The target is archaeal translation initiation factor 1A: MTTNFKKKKPKNFKKNKTFDPTQPIRLRLPRTGELLGVVDQRLGFGKTRVICSDKKIRVCRVPGKLRRSVSAYEGTFCIVKPWEVQSDEKGDVIYTYTRHQAALMQTKGYLKELES

The starting binder is an antibody Fv: VH: QVQLTESGPGLVAPSQSLSITCTVSGFSLSDGRMHWVRQPPGKGLEWLVVIGSFESKYYNSALKSRLSISKDNSKSQVFLKMNSLQTDDTAMYYCARGFTLAYWGQGTTLTVSS VL: DIELTQSPATLSVTPGDSVSLSCRASQSVYRMFHWYQQKSHESPRLLIKYASQLDSGIPSRFSGSGSGTDFTLSINSVETEDFGMYFCQQSDDQPETFGGGTKLEIK

Predicted starting complex, target first:
């Protein structure tokens, strides 16, 4: 018998781990030094061009673990960490939003600089 | 390979409504950012409207009261409607795709004439 | 709305000449600025995106420069296939806007 209750100890819901239906859905937001972005084009070789919230366009690496779980297709919203060298031109994609997460980000107003 | 194809009525009388369709292939419309752009004969390009992947919509300010855009992801179609047509709405109407307009349809001509 | 002003309106040249086309924005558009070519009876074709990046398949004789309000499209050694209309476009703020165009014609 598999357990019917697959709730993670975590804050990864379906059934409230704490059984609080009002607990907000948690969204990964940019931290200091991080930017929101939207994928403009895949460039191959694990790279993608990203339009960033600071109005700069960066060629970003996509780490292998993110490539396995997501394809950074045109229109994917993401978090970019600019490189210390060539920070206006290069960065890393460190997180990608699912379509559902991006819809919540839009509803909460976090995507305003990227939606023009 | 991305393809965009516009279709519309060709000739319409003044005061009627325009309804034109952009049929797309080679990408998922649910991920696409789609635009309508028109070009009156012998004149420049006029941007009309965009619909984003979350159905956010932004309209040309001068035409906003007459325009609407929608899409049907399952049919891979984007629709433009324009009400209260006048003769100066005569133009080639294009759909285009992207954050830069890298993909354009061939356009469909609308003539507004009695 | 952001106004884009292209100059000159018409540019008459001989094949082999090098030319520059200007576009100025009424306020900063950063690098959210693009150039298109349109030949007679054809759809527009993206040449330059984000001020200076060539689109795929565009010959290297085309180049773009600028940021903010002043942008330039350059064609090194114009070829006969380059004659036609050139439009600038900004995508920084809604509504997106085009310039009025520059006609490149054979002298």

The site spans strands (V38 to Q41, R49, I51, K55, I57, G75, F77), helices (R99, A102, A103, Q106, L111, E115) and loop residues E74 and S116. The heavy chain mainly faces the helices, with its CDR-H3 and the light chain over the strands. Binder residues carry H: for heavy or L: for light, target residues have no prefix, and numbering is sequential along each chain.

All structures and binding effects here are computed, not measured, and may be mistaken. Each mutant is built on and compared with the baseline, the best design so far.

## Mutant 1: L:S91F

Applied to this binder, L:S91F is predicted to be detrimental to binding. In CDR-L3, the phenylalanine only grazes S116, as the serine does, so the added bulk finds no new partner. H:R33 gains a hydrogen bond to the E115 backbone, and the contacts leave the decline unexplained.

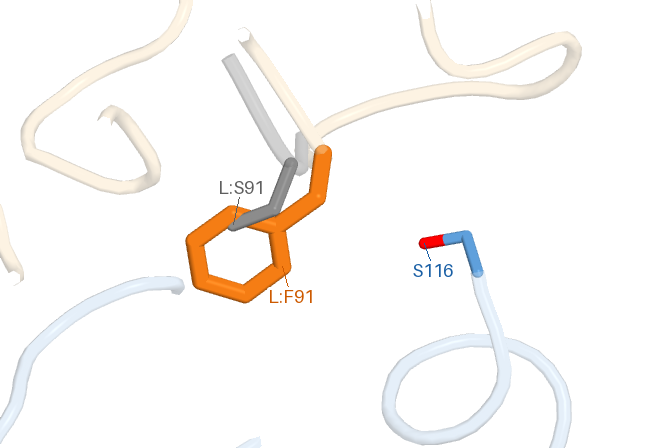
L:S91F near S116, with the old side chain in gray, the new one in orange and target residues in blue. Only one of the repeated predictions is pictured each time, with dashes for its possible hydrogen bonds; only those that persist from model to model count as bonds in the text.

## Mutant 2: H:F99Y

If H:F99Y goes ahead, the baseline is expected to remain the better binder. H:F99 in CDR-H3 packs against V38 and I51, whereas the tyrosine cannot be placed reliably. A hydroxyl may be awkward to bury on this hydrophobic patch, though that is only an inference.

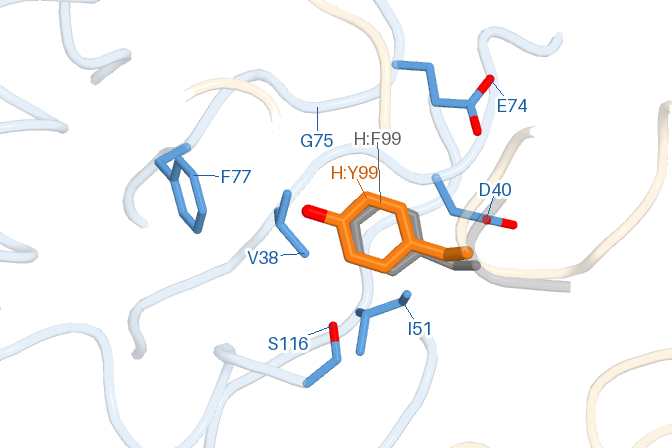
H:F99Y with V38, D40, I51 and E74.

## Mutant 3: H:F54L

Consider H:F54L, which is predicted to improve binding. In CDR-H2, leucine keeps the phenylalanine's packing against F77 and A102 and trades A103 for Q106, while nearby H:S56 gains a hydrogen bond to Q106. The smaller hydrophobic side chain probably lets the loop settle against the helix. This mutant becomes the baseline.

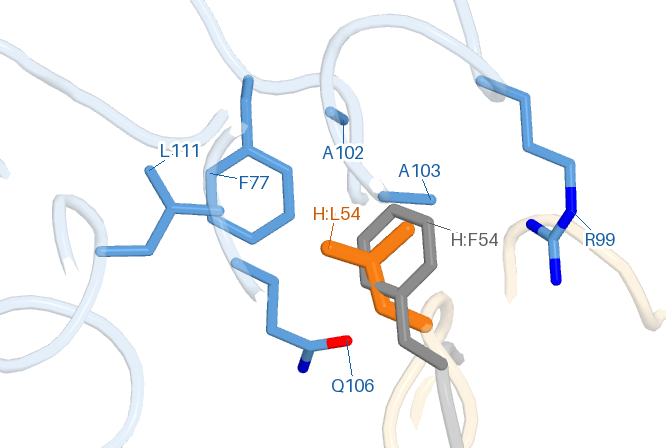
H:F54L with F77, A102, A103 and Q106.

## Mutant 4: H:D31K/H:S56Y

The calculations indicate that H:D31K/H:S56Y is roughly neutral toward complex formation. In CDR-H1, lysine packs against Y73, where the baseline's aspartate only brushes Y73, E74 and G75. In CDR-H2, tyrosine replaces the serine's hydrogen bond to Q106 with packing on Q106 and E115. The effects may be small or may cancel, and neither edit is kept.

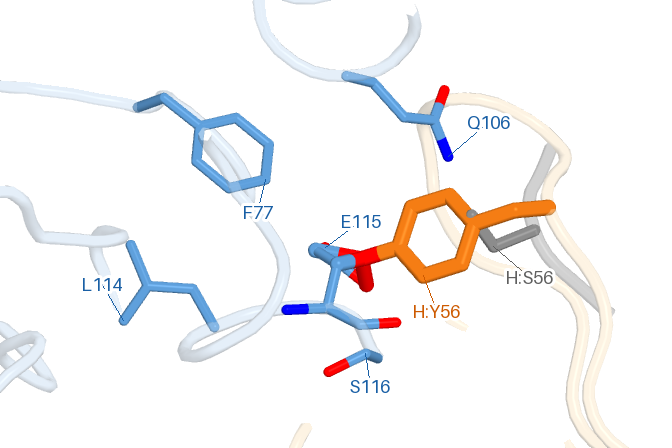
H:S56Y with Q106, L114 and E115.

## Mutant 5: L:Y30E

The L:Y30E mutant, set against the baseline, is a weaker binder in the model. Both side chains at this CDR-L1 position pack against K55, but glutamate forms no salt bridge despite its opposite charge. The broad tyrosine ring seems a better surface for the lysine's long aliphatic stem.

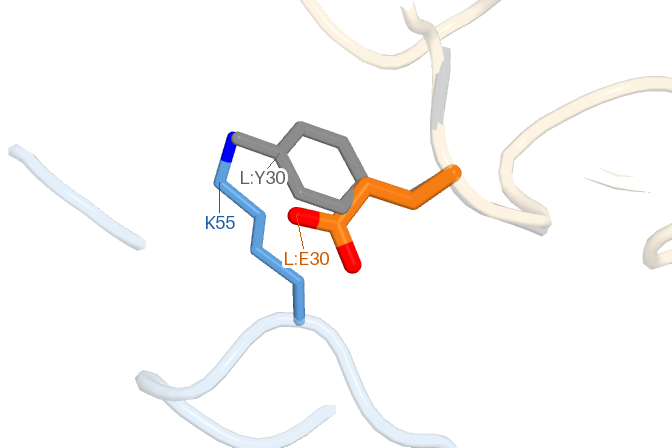
L:Y30E beside K55.

## Mutant 6: H:S30E/L:Q53V

Applied to the baseline, H:S30E/L:Q53V is predicted to benefit binding. H:S30 in CDR-H1 hydrogen bonds to R99 through its backbone, whereas glutamate packs against that arginine and forms a salt bridge. In CDR-L2, valine gives up the glutamine's hydrogen bond to R49 and makes only a glancing contact. The charge pair is a plausible source of the gain, but neither edit is tested alone. Both enter the baseline.

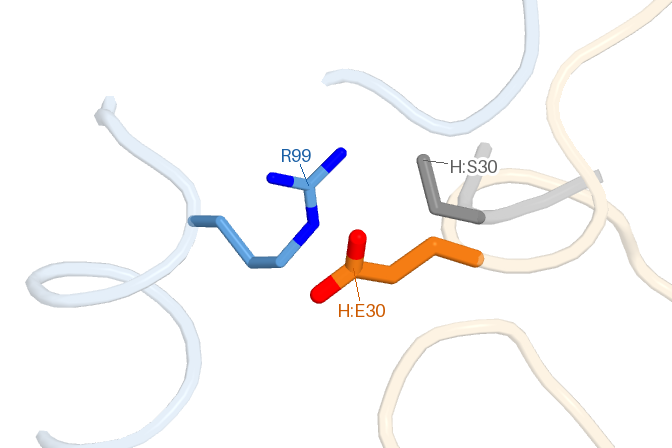
H:S30E beside R99.

## Mutant 7: H:F99W

With H:F99W in place, the model expects the baseline to keep its lead in binding. Tryptophan retains V38 and I51, leaves E74 and reaches L114 and E115. H:L54 picks up A103 and L:K49 forms a salt bridge with D40, but H:S56 loses its hydrogen bond to Q106. These distant changes suggest that the larger ring shifts the whole fit.

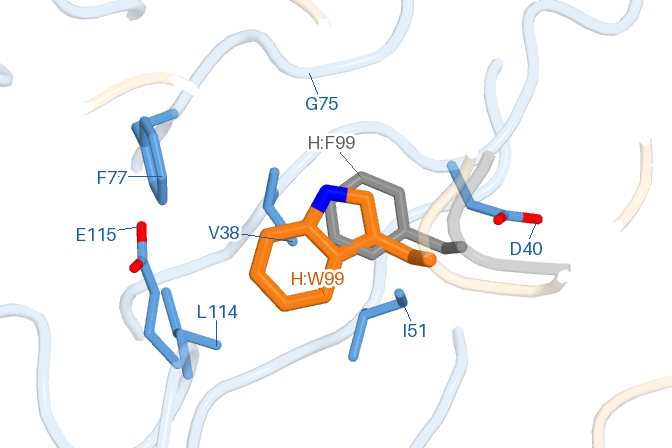
H:F99W with V38, I51, L114 and E115.

## Mutant 8: L:Q94K

Consider L:Q94K, which is computed to leave binding about where it is. This CDR-L3 glutamine has no stable target contact in the baseline, and lysine merely skims E115 without a salt bridge. H:F99 loses its packing on E74 with no evident net cost. The edit is not kept.

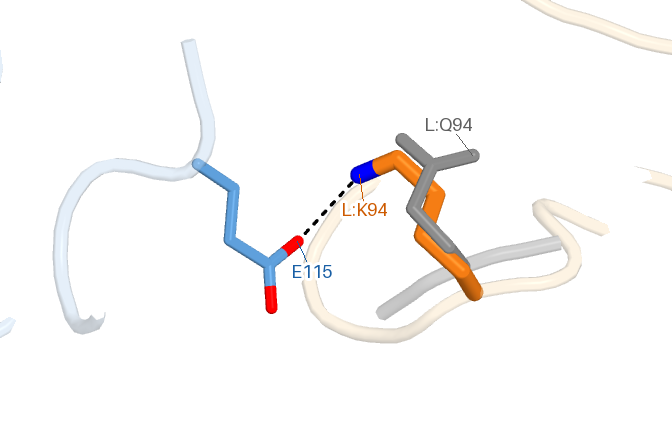
L:Q94K near E115.

## Mutant 9: H:G32Y/H:F99H

The calculations indicate that H:G32Y/H:F99H disfavors complex formation. Tyrosine in CDR-H1 packs against E74, where glycine has no lasting contact. Histidine keeps V38 and I51 but lets go of E74. H:E30 gains a backbone hydrogen bond to R99, while H:Y58 loses its bond to the E115 backbone. The more polar ring may suit the hydrophobic patch poorly, although the tyrosine could also be responsible.

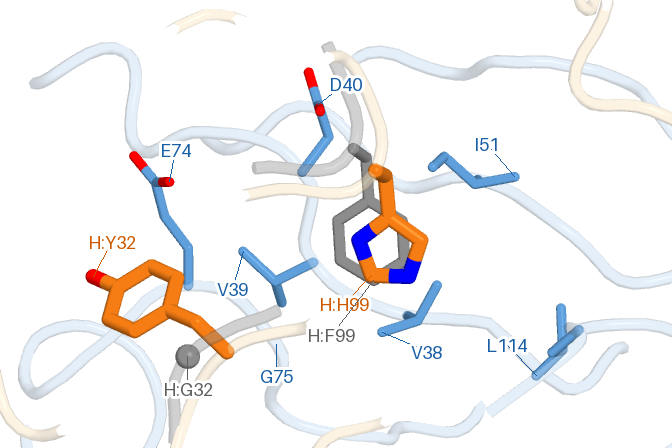
H:G32Y/H:F99H with V38, I51 and E74.

## Mutant 10: H:L54F

Set against the baseline, the H:L54F mutant is predicted to bind more weakly. The restored phenylalanine adds A103 and L111 to the leucine's F77, A102 and Q106, and H:Y58 gains packing on S116. However, H:E30 stops packing on R99, and the hydrogen bonds from H:S56 to Q106 and from H:Y58 to the E115 backbone disappear. As mutant 3 suggests, the ring appears to make its contacts at its neighbors' expense.

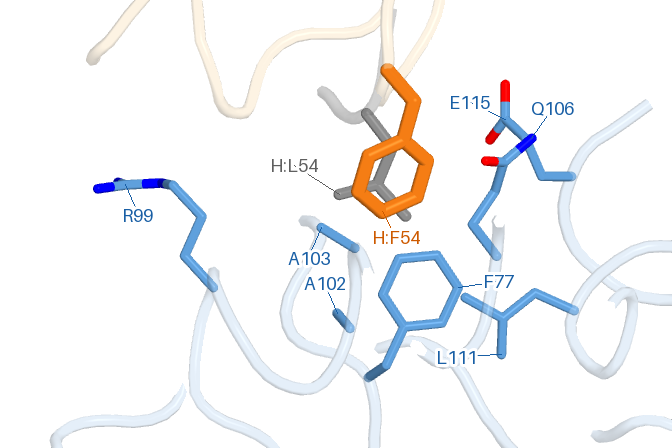
H:L54F with F77, A102, A103, Q106 and L111.

## Mutant 11: L:Y30D/L:D93L

Applied to the baseline, L:Y30D/L:D93L is predicted to be strongly detrimental to binding. The short aspartate loses the tyrosine's packing on K55, and leucine in CDR-L3 loses a faint contact with S116. H:F99 also slips off E74. Leaving K55 without the ring fits mutant 5, but the leucine's share of this larger drop is unknown.

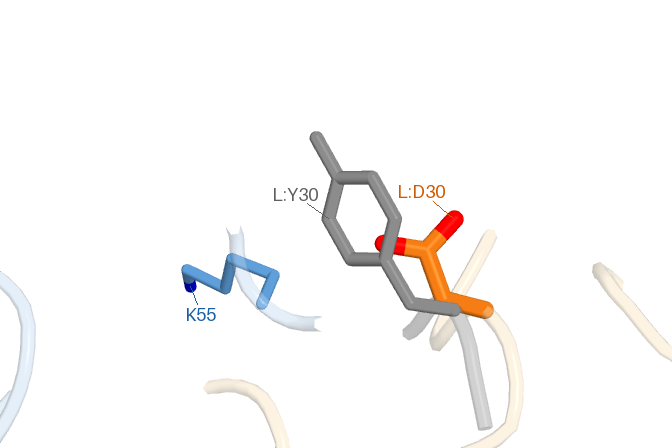
L:Y30D near K55.

## Mutant 12: H:D31W/H:L54K

If H:D31W/H:L54K goes ahead, the baseline is expected to be by far the better binder. In the baseline, H:D31 forms a salt bridge with R99 and H:L54 packs against F77, A102 and Q106. Neither replacement can be positioned with confidence. Removing an acid beside R99 and putting a charge on a largely hydrophobic surface could each be costly.

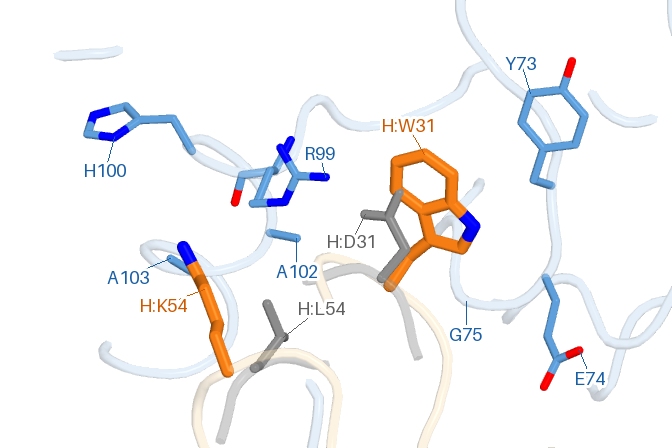
H:D31W/H:L54K laid onto the baseline's pose, with Y73, R99, A102 and A103.

## Mutant 13: L:Y30N/L:D92E

Consider L:Y30N/L:D92E, which is predicted to worsen binding. Asparagine hardly reaches K55, and the longer glutamate in CDR-L3 packs against that lysine but loses the aspartate's salt bridge. Elsewhere, H:Y58 gains S116 and H:F99 loses E74. Both edits disturb the hold on K55, so either may account for the decline.

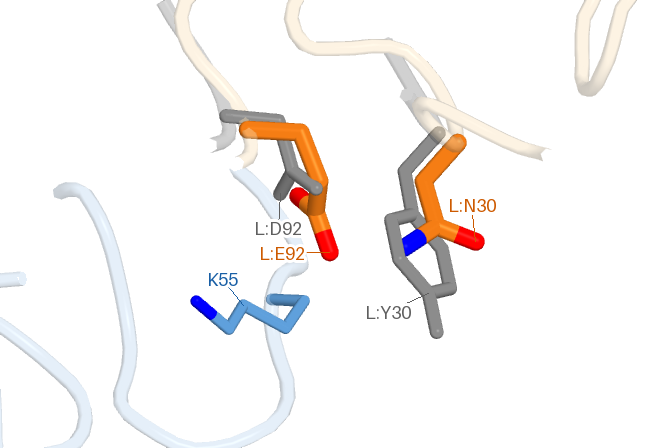
L:Y30N/L:D92E around K55.

## Mutant 14: H:S56N

The calculations indicate that H:S56N has little effect on complex formation. The baseline's serine hydrogen bonds to Q106 and E115, while asparagine only brushes Q106, and H:F99 again comes off E74. These contacts seem to contribute little overall, perhaps because water can satisfy the same polar groups. Serine stays.

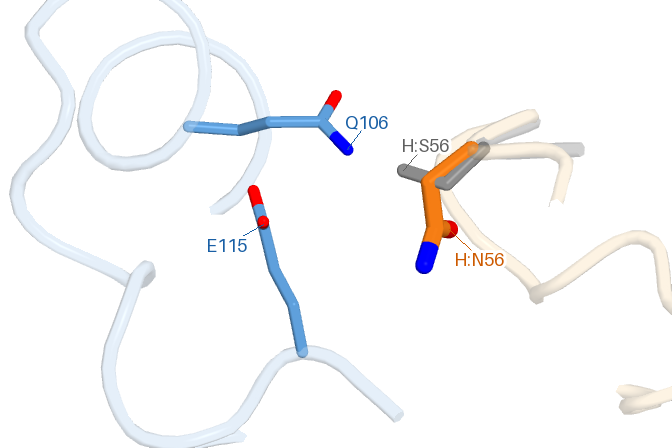
H:S56N with Q106 and E115.

## Mutant 15: H:G98K/H:F99N

Compared with the baseline, H:G98K/H:F99N is a weaker binder in the model. In CDR-H3, lysine turns the glycine's marginal contact with E74 into packing and a salt bridge. Asparagine keeps only I51, and H:Y58 loses its hydrogen bond to the E115 backbone. The charge pair probably cannot repay the lost hydrophobic packing, though replacing glycine may also strain the loop.

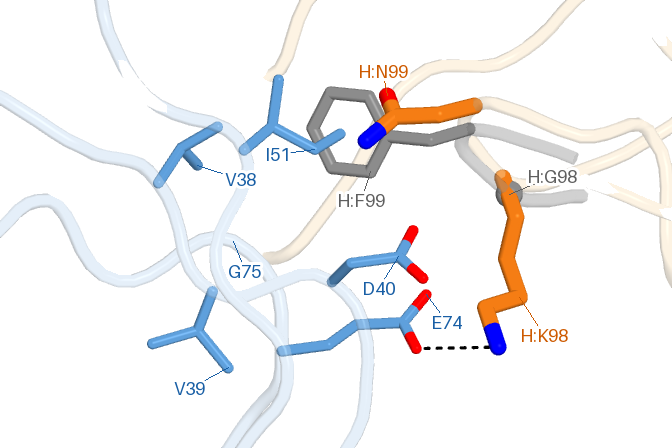
H:G98K/H:F99N with V38, I51 and E74.

## Mutant 16: H:S56H/H:F99W

Applied to the baseline, H:S56H/H:F99W is predicted to harm binding considerably. Histidine only grazes Q106 and E115, losing the serine's hydrogen bonds. Tryptophan packs against V38, I51 and L114 but not E74, and H:R33 gains a salt bridge with E115. The drop exceeds that for tryptophan alone, so histidine seems to add a cost in this setting. Lost hydrogen bonds explain that poorly, given mutant 14.

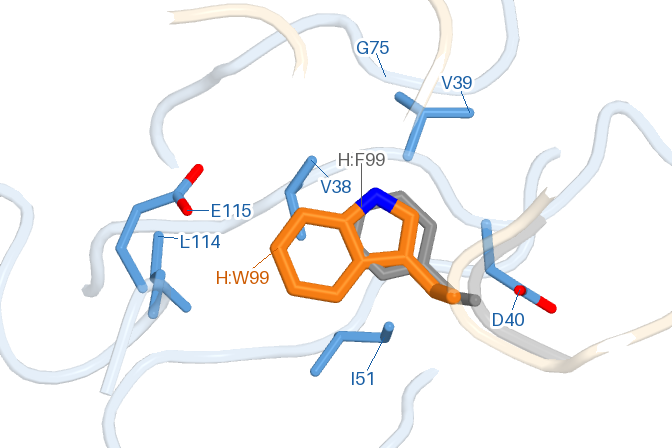
H:F99W with V38, I51 and L114.

## Mutant 17: H:S53L/L:Y50H

With H:S53L/L:Y50H in place, the baseline is expected to bind far better than the mutant. In CDR-H2, leucine packs against G75 and F77, which serine scarcely contacts, and H:S56 loses its hydrogen bond to Q106. In CDR-L2, histidine keeps the tyrosine's hydrogen bond to D40 and its packing on I51 and I57, but no longer packs on D40 or R49. Crowding by leucine, thinner coverage of the strands, or both could explain the loss.

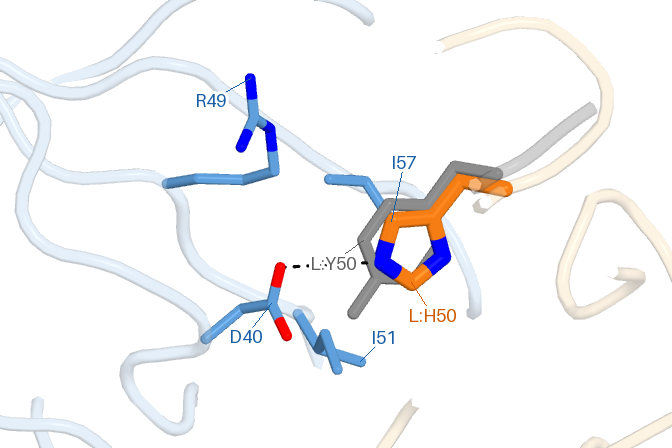
L:Y50H with D40, R49, I51 and I57.

## The design and the site

The best design is mutant 6, which carries H:S30E/H:F54L/L:Q53V. It is predicted to bind far better than the starting Fv, and its interface is modelled with confidence.

Its sequence is: VH: QVQLTESGPGLVAPSQSLSITCTVSGFSLEDGRMHWVRQPPGKGLEWLVVIGSLESKYYNSALKSRLSISKDNSKSQVFLKMNSLQTDDTAMYYCARGFTLAYWGQGTTLTVSS VL: DIELTQSPATLSVTPGDSVSLSCRASQSVYRMFHWYQQKSHESPRLLIKYASVLDSGIPSRFSGSGSGTDFTLSINSVETEDFGMYFCQQSDDQPETFGGGTKLEIK

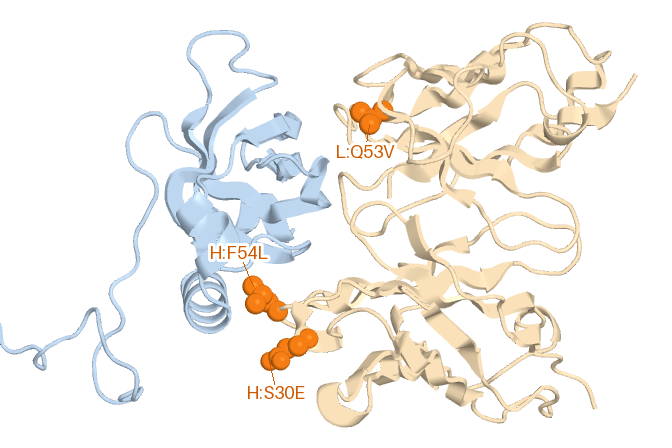
The final complex, with the target in pale blue, the binder in pale orange and side chains that differ from the start as orange spheres.

The predictions favor hydrophobic side chains of the right size on the target's nonpolar patches. Phenylalanine suits H:99, over V38 and I51, where every mutant with a larger or more polar residue does worse. Leucine suits H:54, against F77 and A102, better than phenylalanine does.

Around these, the favored design pairs acids with basic residues: H:E30 and H:D31 with R99, and L:D92 with K55. H:R97 likewise pairs with E74, although it is never varied. K55 also appears to want the aromatic ring of L:Y30. L:Y50 spans D40, R49, I51 and I57, supported by L:M32 packing and the L:K49 hydrogen bond to Q41, while H:Y58 holds E115. H:56 and L:94 tolerate some substitutions without predicted gain.

The predictions argue against replacing L:Y30 with an acidic or small polar residue, enlarging H:54 or H:99, and putting polar groups on the hydrophobic patches. An extra contact or salt bridge is not enough on its own, since several mutants gain one and are still predicted to bind more weakly.